# Mutating a nanobody against Enhancer of rudimentary homolog

The starting design is a nanobody (VHH) set against a site of helices and loops on Enhancer of rudimentary homolog from Coccomyxa. Every structure and binding outcome here comes from computational prediction, and none from measurement.

Target sequence, possibly one domain of the protein: MEKSHTIVLIQRTQAKNSRTFLDYESLSGAVDGICALFERDLKEKYPHQRELTYDVQQLFTWLDRLHDLSALVFDARLTAYLPFNKAWVKEKMLKQLQRQAGVR

Starting nanobody: QVQLQESGGGLVEAGGSLRLSCLGSGLYGFRYRYGWFRQAPGKEREFVASIFLVLNITNYADSVKGRFTISRDNAKNTVYLQMSSLKPEDTAVYYCAGKRFRRPAVWGQGTQVTVSS

Computed backbone of the complex, before any changes:
């Protein structure tokens, strides 16, 4: 499951033309990809700062401001994509970040 | 890619204090875990302390717990190691390192800390 093809569905604003999708070779890659979208938005908001940081609260606040976010994760047993909501995505993001913090 | 530069090393008497700084530059340091390592002559490089900035989680080697504190300046991309109650066995070259998921570790050049008795 961690290596399942994953499609992230995003609607940034109330406007329907803000709908897009991104696909990744794994759930881990999708989590990284969502973090990278936030990081890109930070760089655009603060273009003159040479160094930027954030904490997980800022990341999750940004996710909550998206009009919609969901994921489709391929399940090889079913030969189908399973749908997951924003809360599930946040949980997987936190677990991945915690693994990165706990490795010595 | 992040580039790291240590500073703050020097000579200090036993029981004294020093603060090491690690300035990250060149690229944004998003989702990096930063750490301090040290190497005494004739010994292998050993872990001292780490901080994961996104979650603000810290870890310490047992030999330095209660004496050293790793921290981050919220206004700068600078990681600090506050060393207190220094002992002669803390004498070493101290290295700053950064590790990001799926990237090779990045190392600074090192700064010498010498604790005299």
């Amino acid at each position: 499951m961690e290596k399942s093809h994953t499609i992230v569905l995003i609607q940034r604003t109330q406007a329907k033309n803000s709908r897009t999708f991104l696909d990744y070779e794994s759930l881990s890659g999708a989590v990284d990809g969502i973090c990278a979208l936030f990081e890109r938005d930070l760089k655009e908001k603060y273009p003159h700062q040479r160094e930027l940081t954030y904490d997980v609260q800022q990341l999750f606040t940004w996710l909550d401001r998206l009009h919609d976010l969901s994921a489709l994760v391929f399940d090889a047993r079913l030969t189908a994509y399973l749908p997951f909501n924003k809360a599930w995505v946040k949980e997987k993001m936190l677990k991945q970040l915690q693994r990165q913090a706990g490795v010595r | 890619q992040v580039q790291l530069q240590e500073s703050g090393g020097g000579l200090v008497e036993a029981g004294g204090s020093l603060r090491l700084s690690c300035l990250g530059s060149g690229l944004y340091g998003f989702r990096y875990r930063y750490g301090w390592f040290r190497q005494a002559p004739g010994k292998e490089r050993e872990f001292v302390a780490s901080i994961f900035l996104v979650l603000n989680i810290t870890n310490y080697a047992d030999s330095v717990k209660g004496r050293f504190t790793i921290s981050r300046d919220n206004a700068k991309n600078t990681v600090y190691l506050q060393m207190s109650s220094l002992k002669p066995e803390d004498t070493a070259v101290y290295y700053c390192a950064g590790k990001r998921f799926r990237r090779p570790a990045v190392w600074g050049q090192g700064t010498q800390v010498t604790v005299s008795s």

Residues are numbered sequentially along each chain, without an antibody numbering scheme. In the binder's CDR1, Y28 and F30 lie against the target's E39, K43 and R50–Y54 loop, while R31 forms salt bridges with target D32 and E39. In CDR2, F52, V54, L55 and I57 cover target V56 and the helix carrying L97 and A101. CDR3 reaches target D32 through F101 and R102.

Each design is made from, and compared with, the best so far, called the parent. Mutations always refer to the binder.

## F30V

With F30V in CDR1, computed binding goes down sharply. The phenylalanine spans target E39, L42, K43 and L52–Y54, and the mutant cannot be placed reliably. In this version of the loop, the smaller valine may leave too much of that surface uncovered.

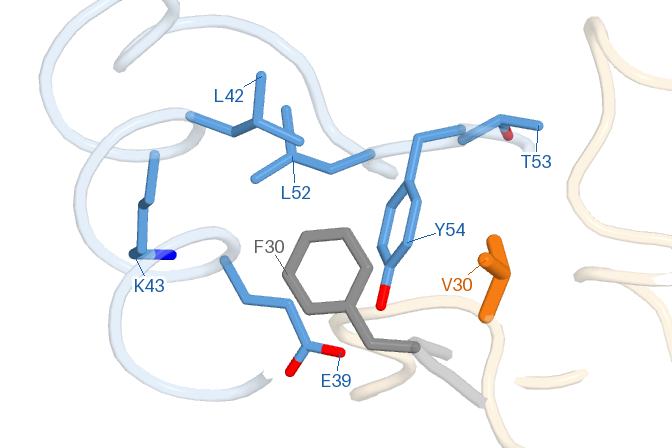
F30V beside target E39, K43, L52 and Y54, with the old side chain gray, the new one orange and target residues blue. Here and below, any dashes link polar atoms that lie close in one sampled model; a bond that most other predictions lack is treated as absent in the text.

## V54P

V54P, in CDR2, makes predicted binding much weaker. The valine touches target Y54, D55, V56 and L97 and shares a backbone hydrogen bond with V56. The mutant's placement is uncertain, but proline's rigid ring plausibly hampers this close fit.

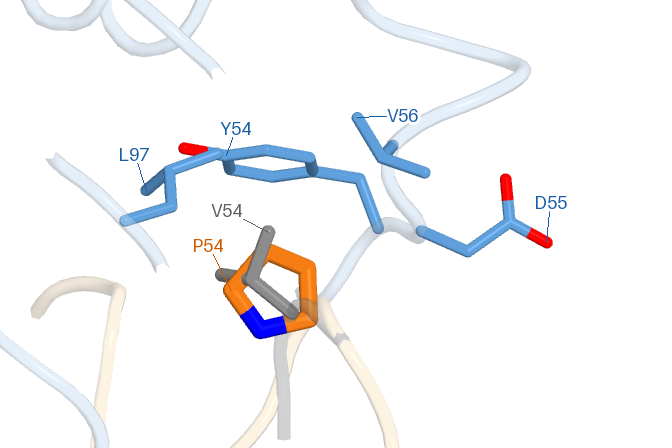
V54P with target Y54, D55, V56 and L97.

## F30Q

Computed binding drops steeply with F30Q, and no dependable binding mode emerges. Glutamine is flexible and polar, probably a poor substitute for phenylalanine against target L42, L52 and Y54.

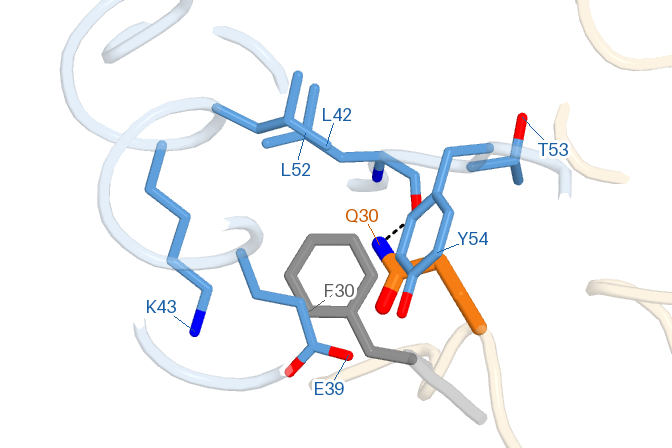
F30Q among target E39, L42, K43, L52 and Y54.

## F30V/V54P

Combining F30V and V54P leaves predicted binding far weaker. The pair disturbs the CDR1 and CDR2 contacts around target Y54, and the complex is again unresolved. Neither mutation compensates for the other.

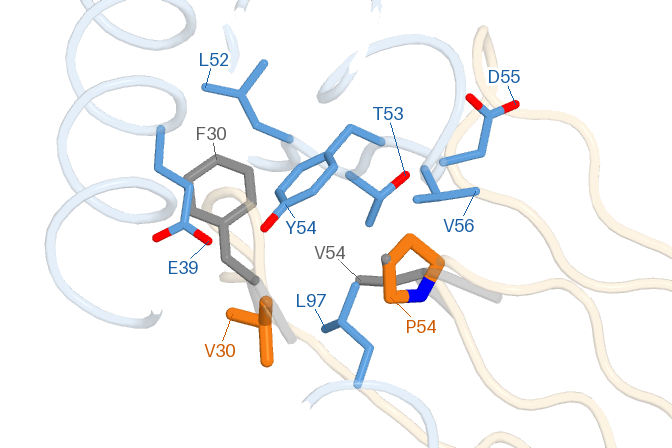
F30V/V54P with target E39, L52, Y54, V56 and L97.

## R103G

R103G, in CDR3, sends computed binding down. Neither residue holds a lasting contact with the target, yet binder Y28 loses target E51 and binder R33 loses its hydrogen bond to the target's Q100 backbone. The effect appears indirect, perhaps through a more flexible CDR3.

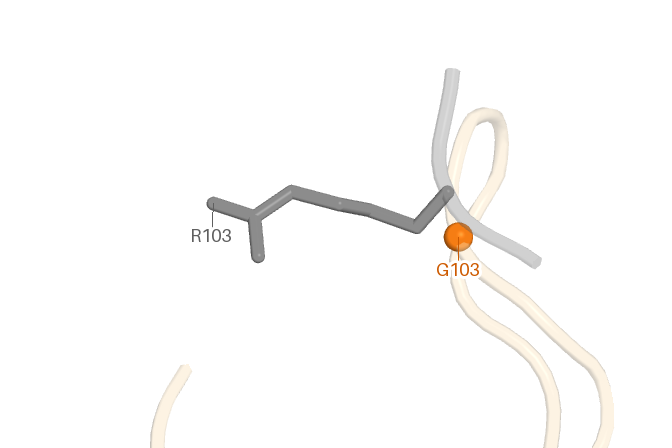
R103G, with no target residue near enough to draw.

## F52T

Predicted binding is much weaker with F52T in CDR2. The phenylalanine rests on target L97, Q100 and A101, and without it the nanobody finds no convincing position. Small, polar threonine likely cannot cover this helix face.

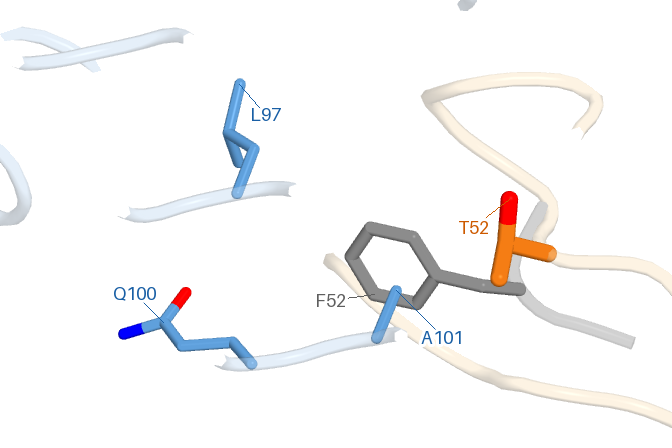
F52T facing target L97, Q100 and A101.

## V54Y

V54Y takes computed binding far down. The mutant's arrangement is unclear, but the valine it replaces fits between target Y54, V56 and L97. A tyrosine may be too bulky where the two backbones come close enough to hydrogen-bond.

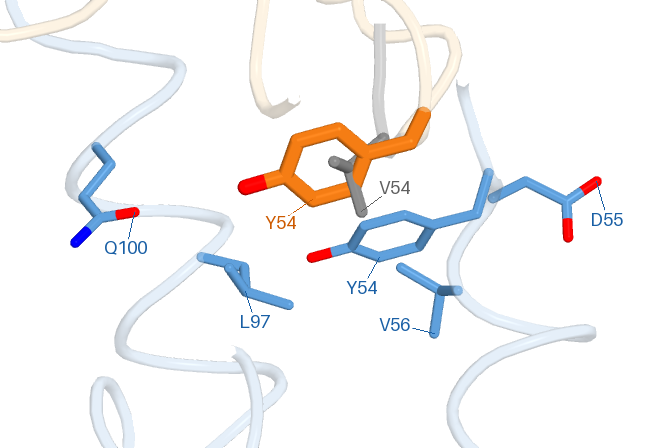
V54Y near target Y54, V56, L97 and Q100.

## I57W

With I57W in CDR2, predicted binding is weaker. Isoleucine touches target A101, whereas tryptophan meets Q98 and V103, and binder R33 loses its bond to the target's Q100 backbone. The larger ring seems to reach further at the expense of a close fit.

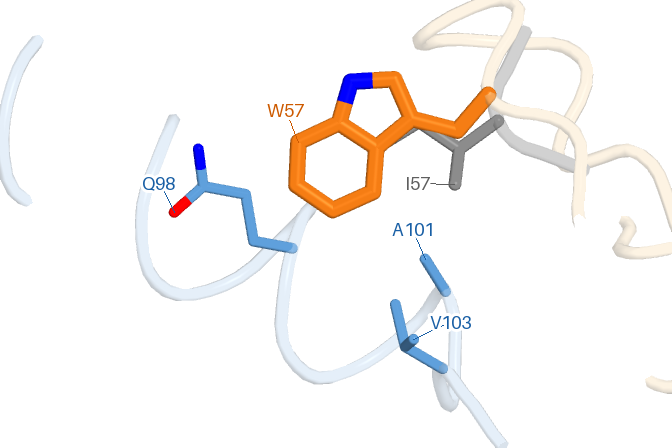
I57W with target Q98, A101 and V103.

## G29W

Computed binding falls a long way with G29W in CDR1. The glycine only grazes target E51, and the mutant has no trustworthy placement. Glycine may matter here for its small size or the backbone shapes it allows.

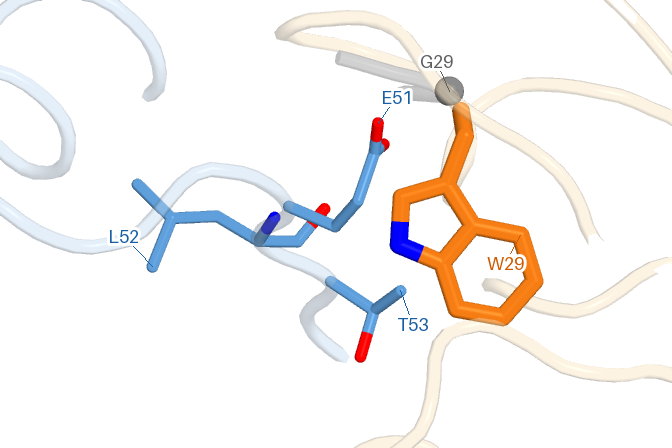
G29W laid onto the parent's pose, beside target E51, L52 and T53.

## L55N

L55N, in CDR2, gives far weaker predicted binding. Leucine lies against target V56, L97 and Q98, while asparagine offers just a hydrogen bond to the L97 backbone. Binder I57 gains target Q98, but binder Y28 and R31 lose target E51 and C35, respectively. One polar bond apparently cannot replace the hydrophobic packing.

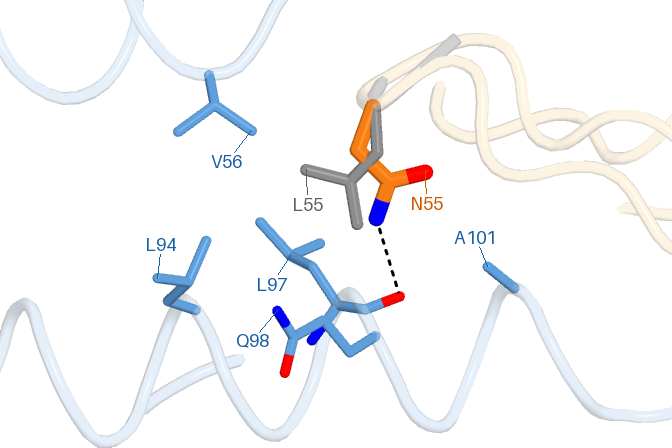
L55N with target V56, L94, L97 and Q98.

## R31S

With R31S in CDR1, computed binding goes up, and this design becomes the parent. The arginine's salt bridges to target D32 and E39 disappear, along with its contacts to C35 and L97. Serine instead hydrogen-bonds to target E51 and pairs its backbone with L52.

The surrounding loop adjusts. Binder G29 gains backbone hydrogen bonds with target R50 and L52, and binder L27 meets E51 as Y28 and N77 stop packing against it. Binder F30 also leaves target T53. The small residue probably lets CDR1 run along the target loop, and that backbone pairing seems to outweigh the lost salt bridges.

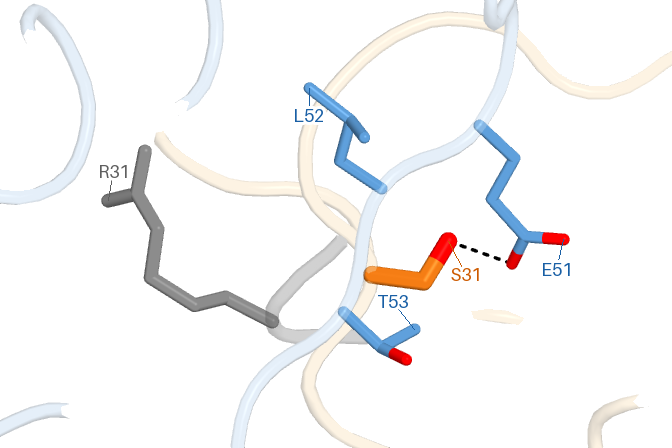
R31S near target E51, L52 and T53, with the old binder laid onto the new pose.

## G29N

Predicted binding is much weaker after G29N. The parent's glycine now bonds to the backbones of target R50 and L52, and the mutant cannot be positioned with confidence. Since both asparagine and tryptophan fare badly, this position likely needs glycine's compactness or flexibility.

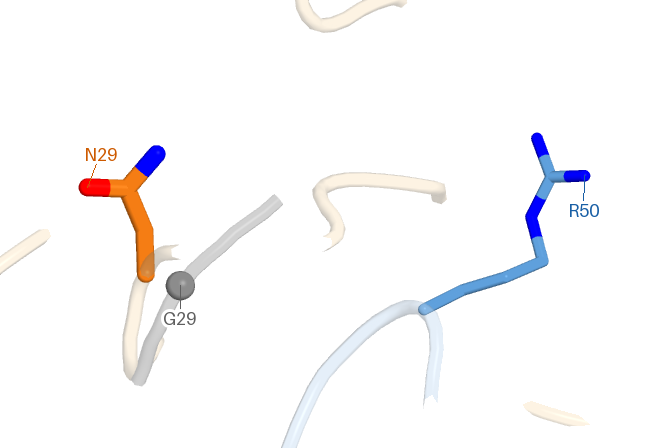
G29N beside target R50.

## Y28T/Y32R

The CDR1 pair Y28T/Y32R makes predicted binding stronger and is carried forward. At position 28, threonine only brushes target R50, which tyrosine lay against. At position 32, tyrosine had no consistent partner, whereas arginine forms a salt bridge with target E39 and a hydrogen bond with Q100. Binder R33 also gains contact with target A101, including a bond to its backbone.

Target E39 thus regains the positive partner it lost with R31S. That is a plausible source of the gain, though this design cannot separate the two mutations.

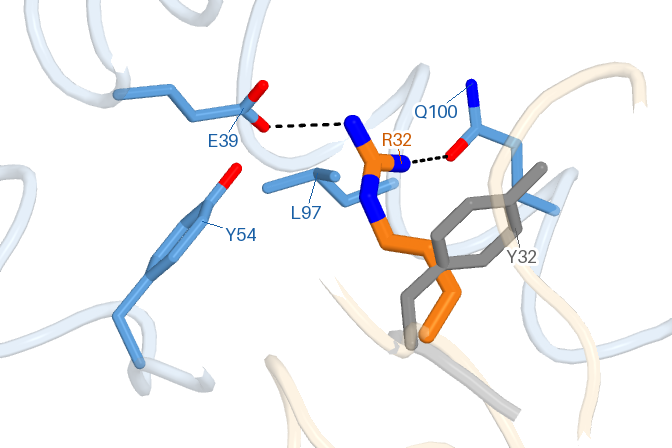
Y32R with target E39, Y54, L97 and Q100.

## L53D/F101Y

Computed binding goes down heavily with L53D in CDR2 and F101Y in CDR3. Leucine sat against target T53, and aspartate hardly reaches T53 or Y54. Tyrosine keeps phenylalanine's contact with target D32, adds a hydrogen bond to it and touches Q100.

Binder T28 moves against target R50, but binder S31 loses its packing with E51 and its backbone bond to L52. That loosened pairing may explain the decline, which cannot be assigned to either mutation alone.

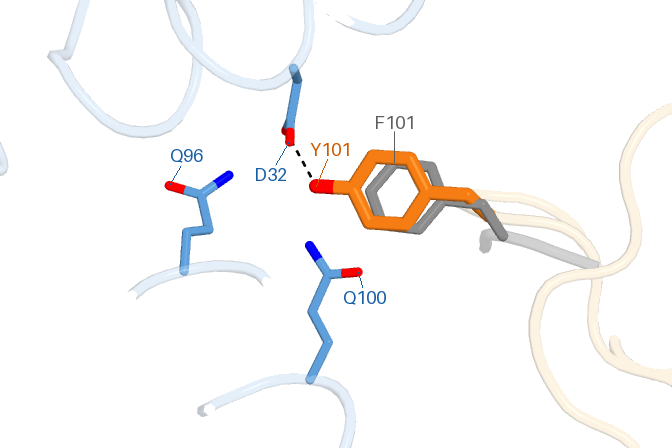
F101Y with target D32, Q96 and Q100.

## F30H/L55F

F30H/L55F leaves predicted binding far weaker, with no reliable arrangement of the complex. Histidine brings polarity where phenylalanine met target E39, L42, L52 and Y54. The new phenylalanine adds bulk where leucine met target V56, L97 and Q98. Either or both could be responsible.

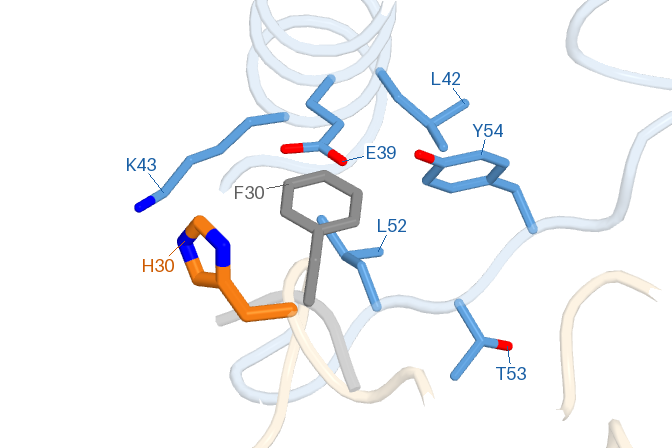
F30H laid onto the parent's pose, among target E39, L42, L52 and Y54.

## V54P on the Y28T/R31S/Y32R parent

On this parent, V54P sends computed binding sharply down. Proline keeps the backbone bond with target V56 and the contact with L97, but loses Y54 and D55. Binder S31 gains a backbone bond to target E51 while losing its packing there and its pairing with L52. Binder R72 trades a salt bridge with target E51 for a hydrogen bond to T53. Proline's cost seems to lie in poorer packing that unsettles neighbouring contacts.

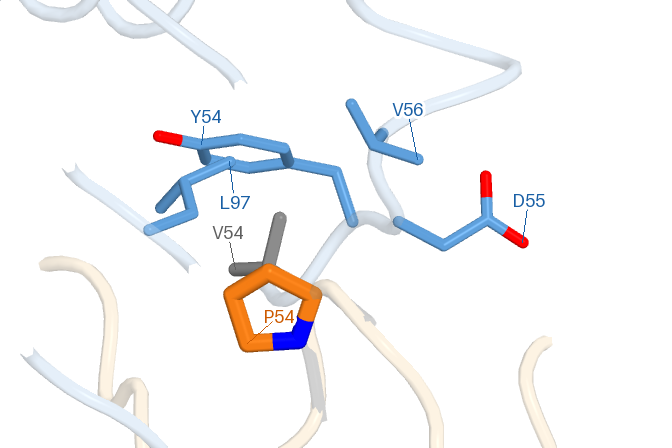
V54P against target Y54, D55, V56 and L97.

## F30V on the Y28T/R31S/Y32R parent

This time F30V makes predicted binding stronger, and the design becomes the parent. Valine keeps target E39, L52 and Y54 and exchanges L42 for K43. Elsewhere, binder R33 stops packing against target A101, binder V54 leaves target D55, and binder R102 loses its salt bridge to target D32.

These contacts do not explain the gain. The same mutation was very costly in the starting design, so CDR1 may accommodate a smaller hydrophobic residue only once it has other anchors. A mutation's effect depends on its parent.

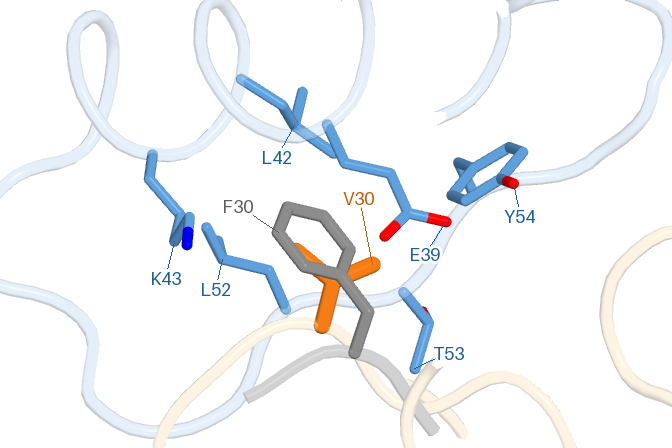
F30V among target E39, L42, K43, L52 and Y54.

## R32M

Computed binding goes down steeply with R32M in CDR1. Uncharged methionine cannot keep the salt bridge to target E39 and finds no stable partner. The nanobody shifts: binder G26 and L27 pair with the backbones of target R50 and L52, while binder G29 loses R50 and V30 loses E39 and K43. The salt bridge therefore appears to hold CDR1 in register.

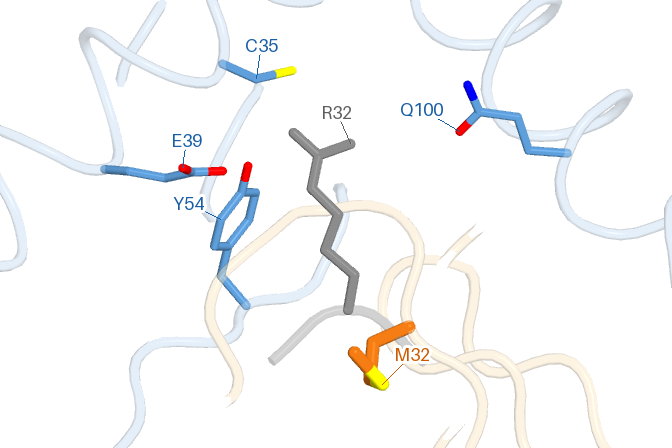
R32M with target C35, E39, Y54 and Q100.

## The resulting design: Y28T/F30V/R31S/Y32R

The best design carries these CDR1 mutations. Its predicted binding is far stronger than that of the starting design, and its interface is modelled with confidence.

Final nanobody: QVQLQESGGGLVEAGGSLRLSCLGSGLTGVSRRYGWFRQAPGKEREFVASIFLVLNITNYADSVKGRFTISRDNAKNTVYLQMSSLKPEDTAVYYCAGKRFRRPAVWGQGTQVTVSS

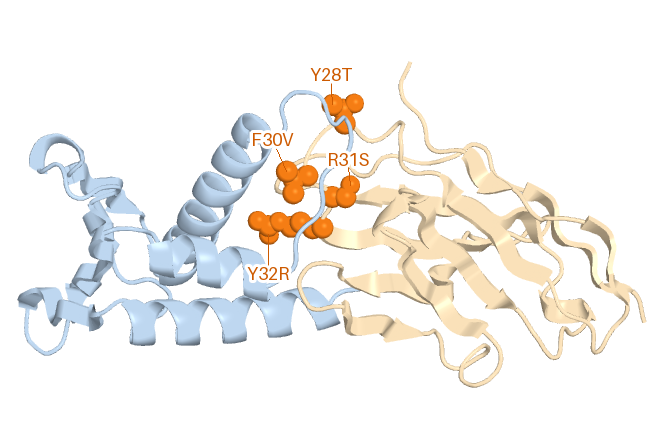
The whole final complex, with the target pale blue, the binder pale orange and the mutated side chains as orange spheres.

## What this target wants from a binder

Along the target's R50–L52 loop, the predictions favor backbone pairing, with glycine at binder position 29 and a small polar serine at 31. Target E51 also takes polar contacts from binder Y34, R72 and N77. Arginine at binder position 32 supplies the positive charge for target E39. Position 30 does best with a hydrophobic residue: phenylalanine in the starting loop, valine in the remodelled one.

Around target V56, L97 and A101, the predictions favor well-fitted hydrophobic side chains in CDR2: aromatic F52, compact V54, and aliphatic L55 and I57.

They disfavor replacing binder G29, removing the charge at 32, and putting polar residues at 30, 52 or 55. Proline or tyrosine at 54 and tryptophan at 57 are also best avoided, as is glycine at 103, even though that position makes no lasting contact with the target.